# Substitutions in a minibinder against an HTH gntR-type domain-containing protein

The target was an HTH gntR-type domain-containing protein from Eubacteriales.

Target sequence: MIALDFQSRVPIYEQLVNGIIRLRILGVLTPDEQLPAVRSLAVTLAINPNTVQKAYQLLEEQQIIYSLPGKGSFIKPLENQKLLEMKETSERLKKAAVNAFEKGLPLGESLQIIHEAYERGMKYD

Starting binder sequence: SLEELKEAYEEAEREWREIRDEYKEFAKENPGDEEKLEQYLEKIAAKKSAYIRPQDLYFRAKREEAAQ

Here is the predicted structure of the unmutated complex.
């Protein structure tokens, strides 16, 4: 279901969260679709069930999934598909900004780059 | 024409649905094949991107027709 990179610096629970969000955005996981049980997914991925549980808790806090006691976890219906796409886009921008900081790009230059990119997009809208 | 835009949108959506369903079946049988799973997700993303533009064009044209 989800590709995990055990050599990545990204925690496994975060990889799970991002992977499920990606599947939701791509339409692979549909509204009200039941996710695998925590134990079942942990066996499939060969990871600790507590790691899966943490990922599901974060997904619920972010309103990506909901839980029904005794029945499991389900994909939450979205009010707006664009909201999920904007969330994924925001995360990619955040990662690029962190990398820019690590490489020493000054904040002012980073902001100018973003401003110019938005201006180009508005010209073609 | 509106009919041509509708056909383009529906064909692109069908292609996306087919690759999505193929992924779901493959993932059930091959949950550990991480490289192939990623290849599928990249194809799904490409097909989803390919139908969004025809979808937008179709509904924009339909709104213009309804405004007459």
């Amino acid at each position: 279901m989800i590709a995990l990179d055990f050599q990545s610096r990204v925690p496994i629970y975060e990889q799970l969260v991002n992977g499920i969000i990606r599947l939701r955005i791509l339409g692979v996981l549909t509204p009200d679709e039941q996710l695998p049980a925590v134990r079942s997914l942990a066996v499939t991925l060969a990871i600790n069930p507590n790691t899966v549980q943490k990922a599901y808790q974060l997904l619920e806090e972010q309103q990506i999934i909901y839980s029904l006691p005794g029945k499991g976890s389900f994909i939450k219906p979205l009010e707006n598909q664009k909201l999920l796409e904007m969330k994924e886009t925001s995360e990619r921008l955040k990662k690029a900004a962190v990398n820019a900081f690590e490489k020493g790009l000054p904040l002012g230059e980073s902001l100018q780059i973003i401003h110019e990119a938005y201006e180009r997009g508005m010209k073609y809208d | 024409s509106l009919e041509e835009l509708k056909e383009a949108y529906e064909e692109a959506e069908r292609e996306w649905r087919e690759i999505r369903d193929e992924y779901k079946e493959f993932a059930k049988e091959n949950p550990g094949d991480e490289e192939k799973l990623e290849q599928y997700l990249e194809k799904i993303a490409a097909k989803k991107s390919a139908y969004i533009r025809p979808q937008d064009l179709y509904f924009r044209a339909k709104r213009e027709e309804a405004a007459q």

All structures and binding outcomes described here are predictions, with no experimental measurement behind them.

(1) The first step introduced Arg20→Gln and Pro31→Ser into the binder, and the variant scored below the starting design. Arg20, in the first helix, had rested against target Val28, and Pro31, in the loop between the helices, against target Thr44. The variant could not be placed reliably on the target, so the loss could not be traced to either contact. Neither substitution was kept.

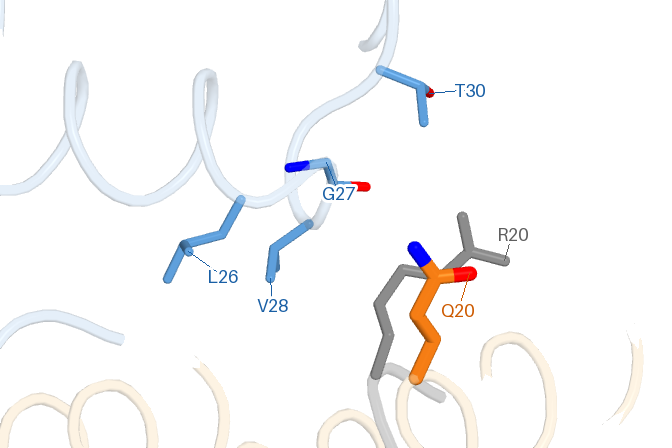
Arg20→Gln, overlaid on the earlier design's pose near target Leu26, Gly27, Val28 and Thr30, with the old side chain gray, the new one orange and target residues blue. Throughout, dashed lines are the polar contacts of just the one model drawn; only those that persist from model to model count as bonds in the text.

(2) With Arg20→Ile and Tyr51→Phe, the modelled interaction became stronger. Ile20 lay against target Val28 as the arginine had, while position 51, in the binder's second helix, made no consistent target contact before or after. A branched hydrocarbon plausibly suited the valine better than a charged side chain did, although the substitutions were not tested separately. The variant became the best design so far.

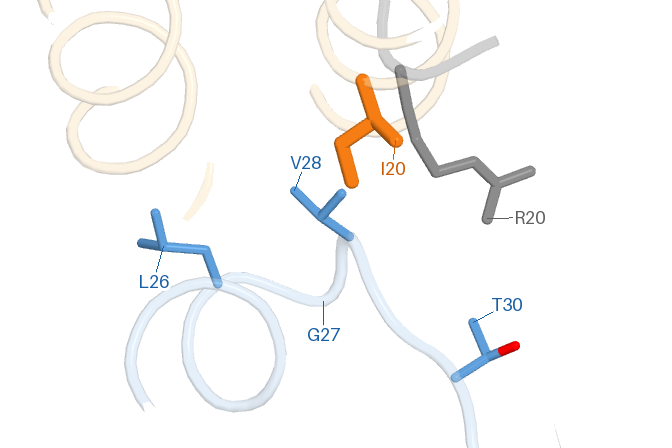
Arg20→Ile beside target Leu26, Gly27, Val28 and Thr30.

(3) The pair Ile20→Leu and Glu34→Ala was strongly disfavored by the calculation. Ile20 had touched target Val28, and Glu34, early in the second helix, had touched target Ala3. Altered branching at one site or a shortened side chain at the other may have spoiled the fit, but no dependable pose emerged to distinguish them. The pair was discarded.

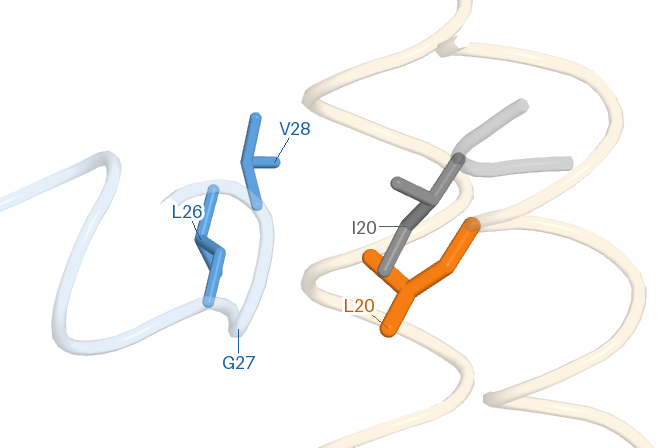
Ile20→Leu with target Leu26, Gly27 and Val28.

(4) Glu34→Arg, made alone, scored above the best design so far. The arginine preserved the contact with target Ala3 and also reached target Asp5, packing against it and forming a salt bridge. The gain probably reflected broader contact with this loop, the replacement of a negative charge near the aspartate, or both. Arg34 was carried forward.

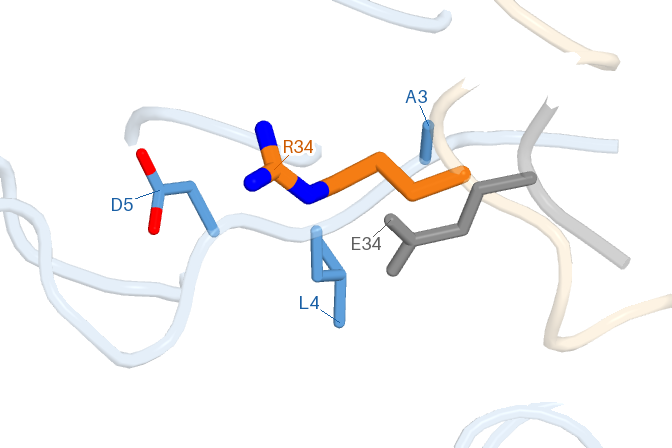
Glu34→Arg alongside target Ala3, Leu4 and Asp5.

(5) Combining Tyr23→Asp with Arg60→Lys made the modelled interaction much weaker. Tyr23, in the first helix, had hydrogen-bonded to the backbone of target Met1 and leaned on target Leu23 and Val28; Arg60, in the second helix, had met target Met122. A short, charged aspartate would be expected to suit the tyrosine's nonpolar surroundings poorly. However, the variant's placement was uncertain, and the lysine may also have contributed. Both substitutions were dropped.

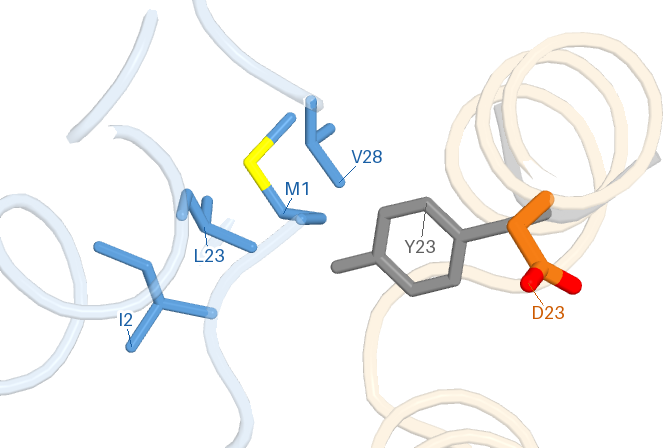
Tyr23→Asp, overlaid on the earlier design's pose, with target Met1, Ile2, Leu23 and Val28.

(6) The calculation favored Lys48→Arg together with Pro54→Lys, both in the second helix. Arg48 retained the lysine's hydrogen bond to the backbone of target Ile25 and its packing against target Leu26. The salt bridge to target Glu85 was absent from this model, as was the contact of binder Trp16 with target Gly27, and neither residue at position 54 engaged the target steadily. The contacts therefore did not explain the gain, though removing a proline may have stabilized the helix. Both substitutions were retained.

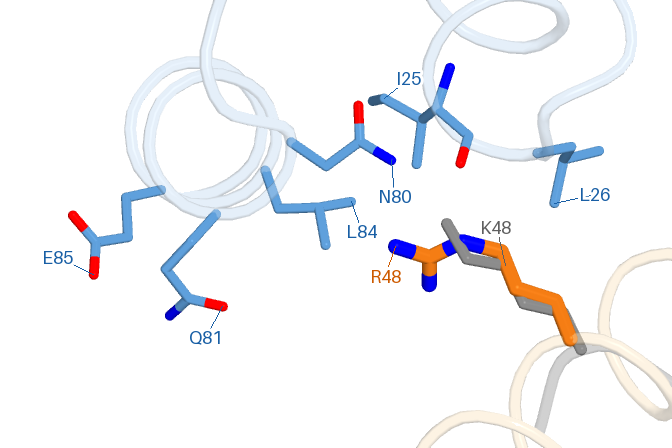
Lys48→Arg near target Ile25, Leu26, Leu84 and Glu85.

(7) Ala27→Phe and Ser49→Asp strengthened the modelled interaction. Ala27, in the first helix, had only grazed target Met1, whereas the phenyl ring reached target Met1, Ile2, Thr44 and Leu45. Binder Pro31 regained contact with target Thr44, while binder Ile20 lost a contact with target Gly27. Position 49, in the second helix, had no lasting target contact in either form, so filling a largely nonpolar site at position 27 was the likelier explanation, though it was not isolated. Both substitutions entered the best design so far.

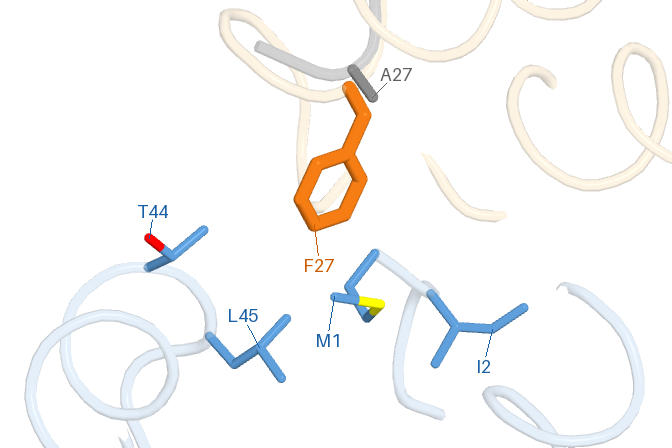
Ala27→Phe among target Met1, Ile2, Thr44 and Leu45.

(8) The single substitution Arg48→Leu scored below the best design so far. In that design, Arg48 hydrogen-bonded to the backbone of target Ile25, lay against target Ile25 and Leu26, and formed a salt bridge with target Glu85. Leucine kept only the Leu26 contact. Elsewhere, binder Trp16 regained target Gly27, but binder Phe27 and Pro31 parted from target Leu45 and Thr44, respectively. The site appeared to reward a long side chain with a positive, hydrogen-bonding tip, and Arg48 stayed.

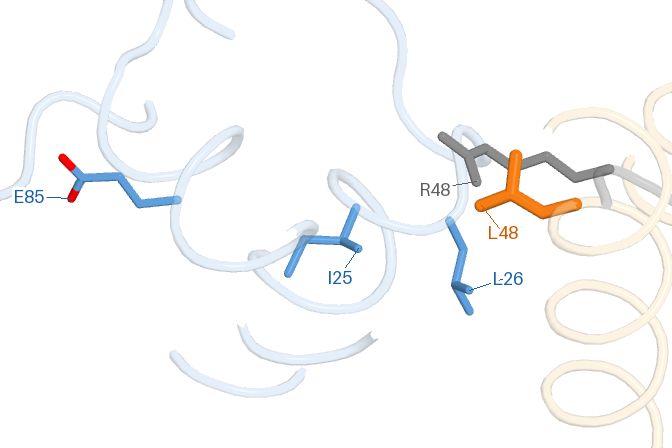
Arg48→Leu with target Ile25, Leu26 and Glu85.

(9) A variant carrying Phe27→Trp and Arg48→Glu scored far below the best design so far. Trp27 touched target Met1, Leu41 and Thr44 and hydrogen-bonded to the backbone of target Ile2, but no longer packed against target Ile2 or Leu45. Glu48 kept target Leu26 and paired with target Lys87, giving up target Ile25 and Glu85. The new interactions, including packing of binder Tyr23 against target Met1, apparently did not compensate for those lost. Neither substitution was adopted.

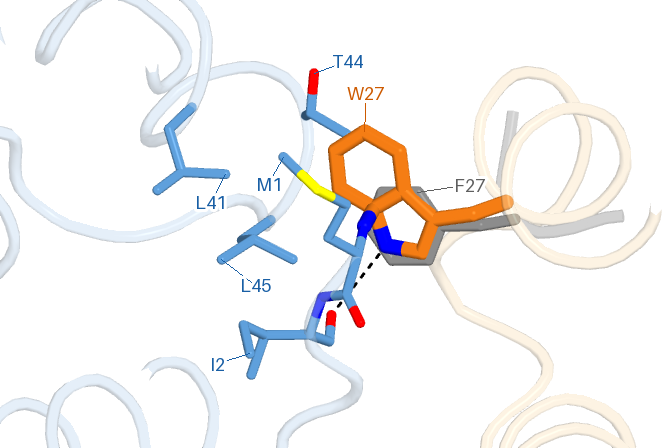
Phe27→Trp among target Met1, Ile2, Leu41, Thr44 and Leu45.

(10) When Phe27→Trp was paired with Leu41→Lys, the modelled interaction weakened greatly. Trp27 met only target Met1 and Thr44. Lys41, in the binder's second helix, still lay against target Arg22 and Leu26, but brought a positive charge close to that arginine. Binder Tyr23 and Lys24 gained packing against target Met1, while Lys24 lost its salt bridge to target Glu33 and binder Pro31 left target Thr44. Charge repulsion and a poorly fitting larger ring were both plausible causes, and the variant was set aside.

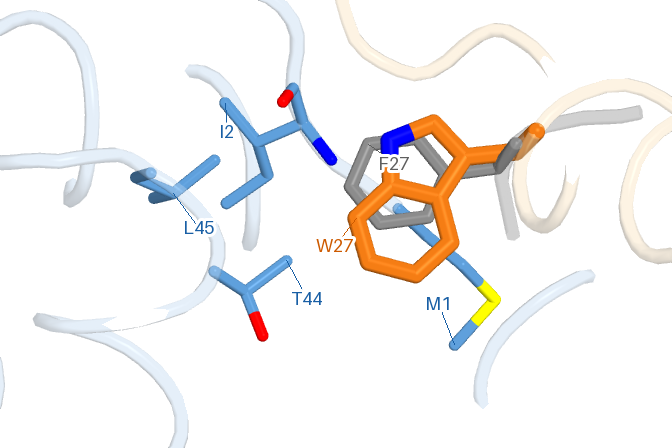
Phe27→Trp beside target Met1, Ile2, Thr44 and Leu45.

(11) The calculation strongly disfavored Tyr23→Trp combined with Leu41→Arg. No reliable complex was obtained, leaving only the former contacts as evidence. Tryptophan lacks the hydroxyl that probably linked Tyr23 to the backbone of target Met1, and may have been too bulky beside target Leu23 and Val28. Arginine at binder position 41 would presumably have repelled target Arg22. The best design so far was unchanged.

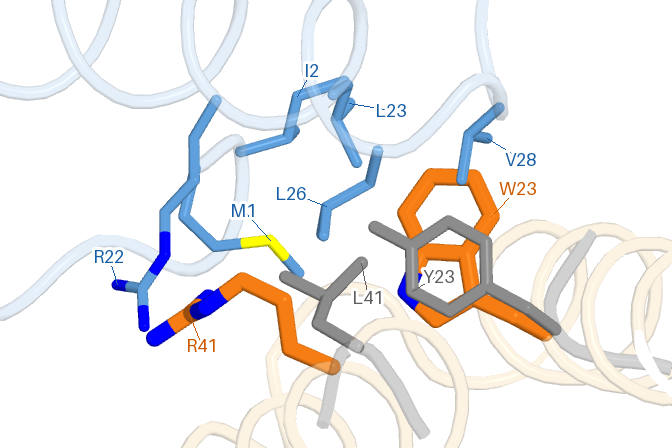
Leu41→Arg and Tyr23→Trp with target Met1, Ile2, Arg22, Leu23, Leu26 and Val28.

(12) Pro31→Leu and Ile44→Val together gave a much weaker modelled interaction. Leu31 lost the proline's contact with target Thr44, and the smaller Val44, in the second helix, reached target Leu26 but no longer target Val28. Although binder Ile20 gained target Gly27, binder Tyr23 separated from target Leu23, and binder Lys24 lost its polar links to target Val28 and Glu33. These scattered losses suggested that a changed loop or reduced packing had shifted the wider interface. Both substitutions were rejected.

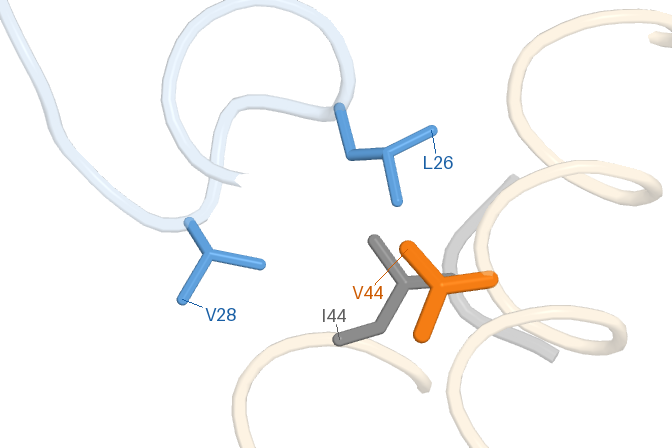
Ile44→Val next to target Leu26 and Val28.

(13) On its own, Lys24→Glu scored far below the best design so far. Lys24, in the first helix, had packed against target Val28, hydrogen-bonded to its backbone and formed a salt bridge with target Glu33. The variant had no trustworthy pose, but reversing the charge would be expected to turn that attraction into repulsion and remove a hydrogen-bond donor. Lys24 was kept.

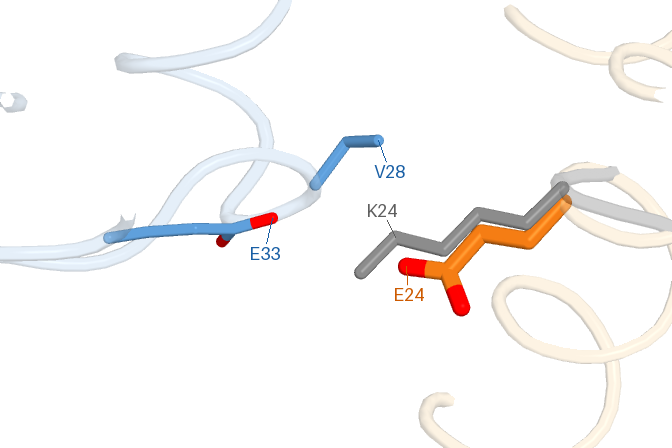
Lys24→Glu, overlaid on the earlier design's pose, with target Val28 and Glu33.

(14) The step combining Tyr23→Phe and Lys24→Tyr was heavily disfavored by the calculation. Both new rings touched target Met1 and Val28, and Tyr24 maintained the hydrogen bond to the Val28 backbone. However, position 23 lost its hydrogen bond to target Met1 and its contact with target Leu23, and position 24 lost the salt bridge to target Glu33. Binder Phe27 also withdrew from target Ile2, Thr44 and Leu45. A new hydrogen bond from binder Arg17 to the backbone of target Gly27 seemed insufficient to offset this, and the pair was dropped.

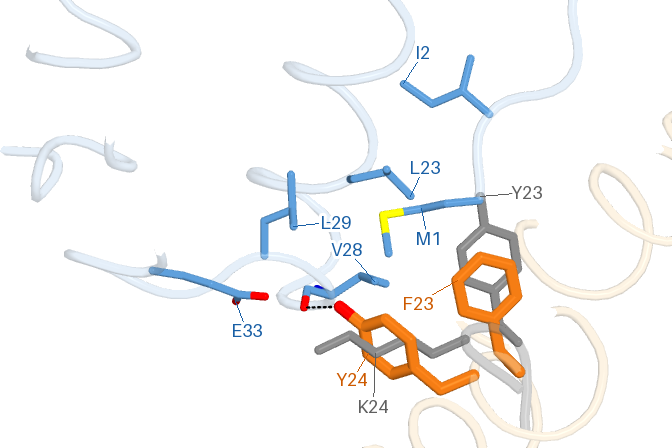
Lys24→Tyr and Tyr23→Phe near target Met1, Leu23, Val28 and Glu33.

(15) Trp16→Ser with Tyr23→Phe weakened the modelled interaction. Trp16, in the first helix, had hydrogen-bonded to the backbone of target Leu26, whereas serine made no persistent contact. Phe23 packed against target Met1, Leu23 and Val28 but lacked the tyrosine's bond to the Met1 backbone. The result suggested that at least one of these hydrogen bonds mattered, without showing which. Neither substitution was carried forward.

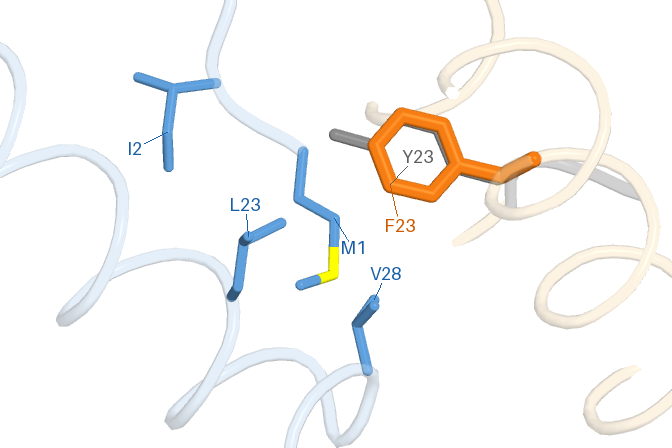
Tyr23→Phe among target Met1, Ile2, Leu23 and Val28.

(16) Glu13→Tyr and Arg34→Phe left the modelled interaction essentially unchanged. Position 13, in the first helix, had no stable target contact with either residue. Phe34 covered target Ala3, Leu4 and Asp5 as the arginine had, without the salt bridge, and binder Arg17 gained a hydrogen bond to the backbone of target Gly27. Packing may thus have mattered more than positive charge at position 34, unless the other changes masked a loss. The best design so far stood.

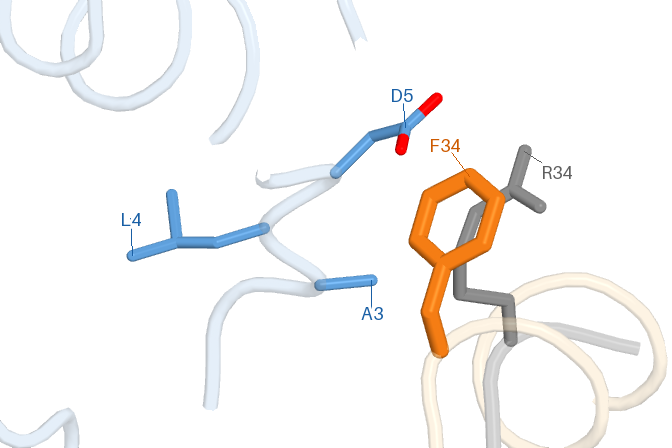
Arg34→Phe alongside target Ala3, Leu4 and Asp5.

The best design overall arose in step 7 and scored far above the starting design, with a confidently predicted interface. It carried Arg20→Ile, Ala27→Phe, Glu34→Arg, Lys48→Arg, Ser49→Asp, Tyr51→Phe and Pro54→Lys.

Final binder sequence: SLEELKEAYEEAEREWREIIDEYKEFFKENPGDREKLEQYLEKIAAKRDAFIRKQDLYFRAKREEAAQ

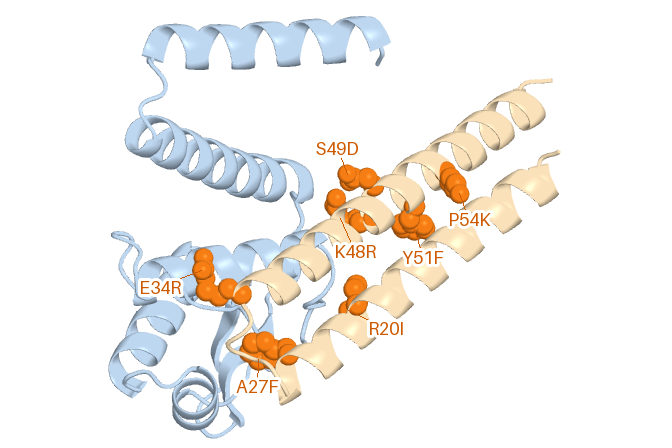
The whole final complex, with the target pale blue, the binder pale orange and side chains that differ from the start as orange spheres.

Taken together, the predictions favored a nonpolar center bordered by hydrogen bonds and complementary charges. Aliphatic side chains at binder positions 20, 41 and 44 covered target Leu26 and Val28, and phenylalanine at position 27 spanned target Met1, Ile2, Thr44 and Leu45. Binder Trp16 and Tyr23 supplied aromatic side chains able to hydrogen-bond to the target backbone. Long, positive side chains at binder positions 24 and 48 met target Glu33 and Glu85, respectively, while binder Glu38, which was never varied, paired with target Arg22 and Arg92. Binder position 34 appeared to suit a large, non-acidic residue against the target loop from Ala3 to Asp5.

The clearest changes to avoid, each tested alone, were glutamate at binder position 24 and leucine at 48. On the less direct evidence of paired substitutions, the predictions also disfavored a positive charge at binder position 41, an acid at 48, tryptophan at 27, a smaller residue at 44, and replacement of binder Trp16, Tyr23 or Pro31.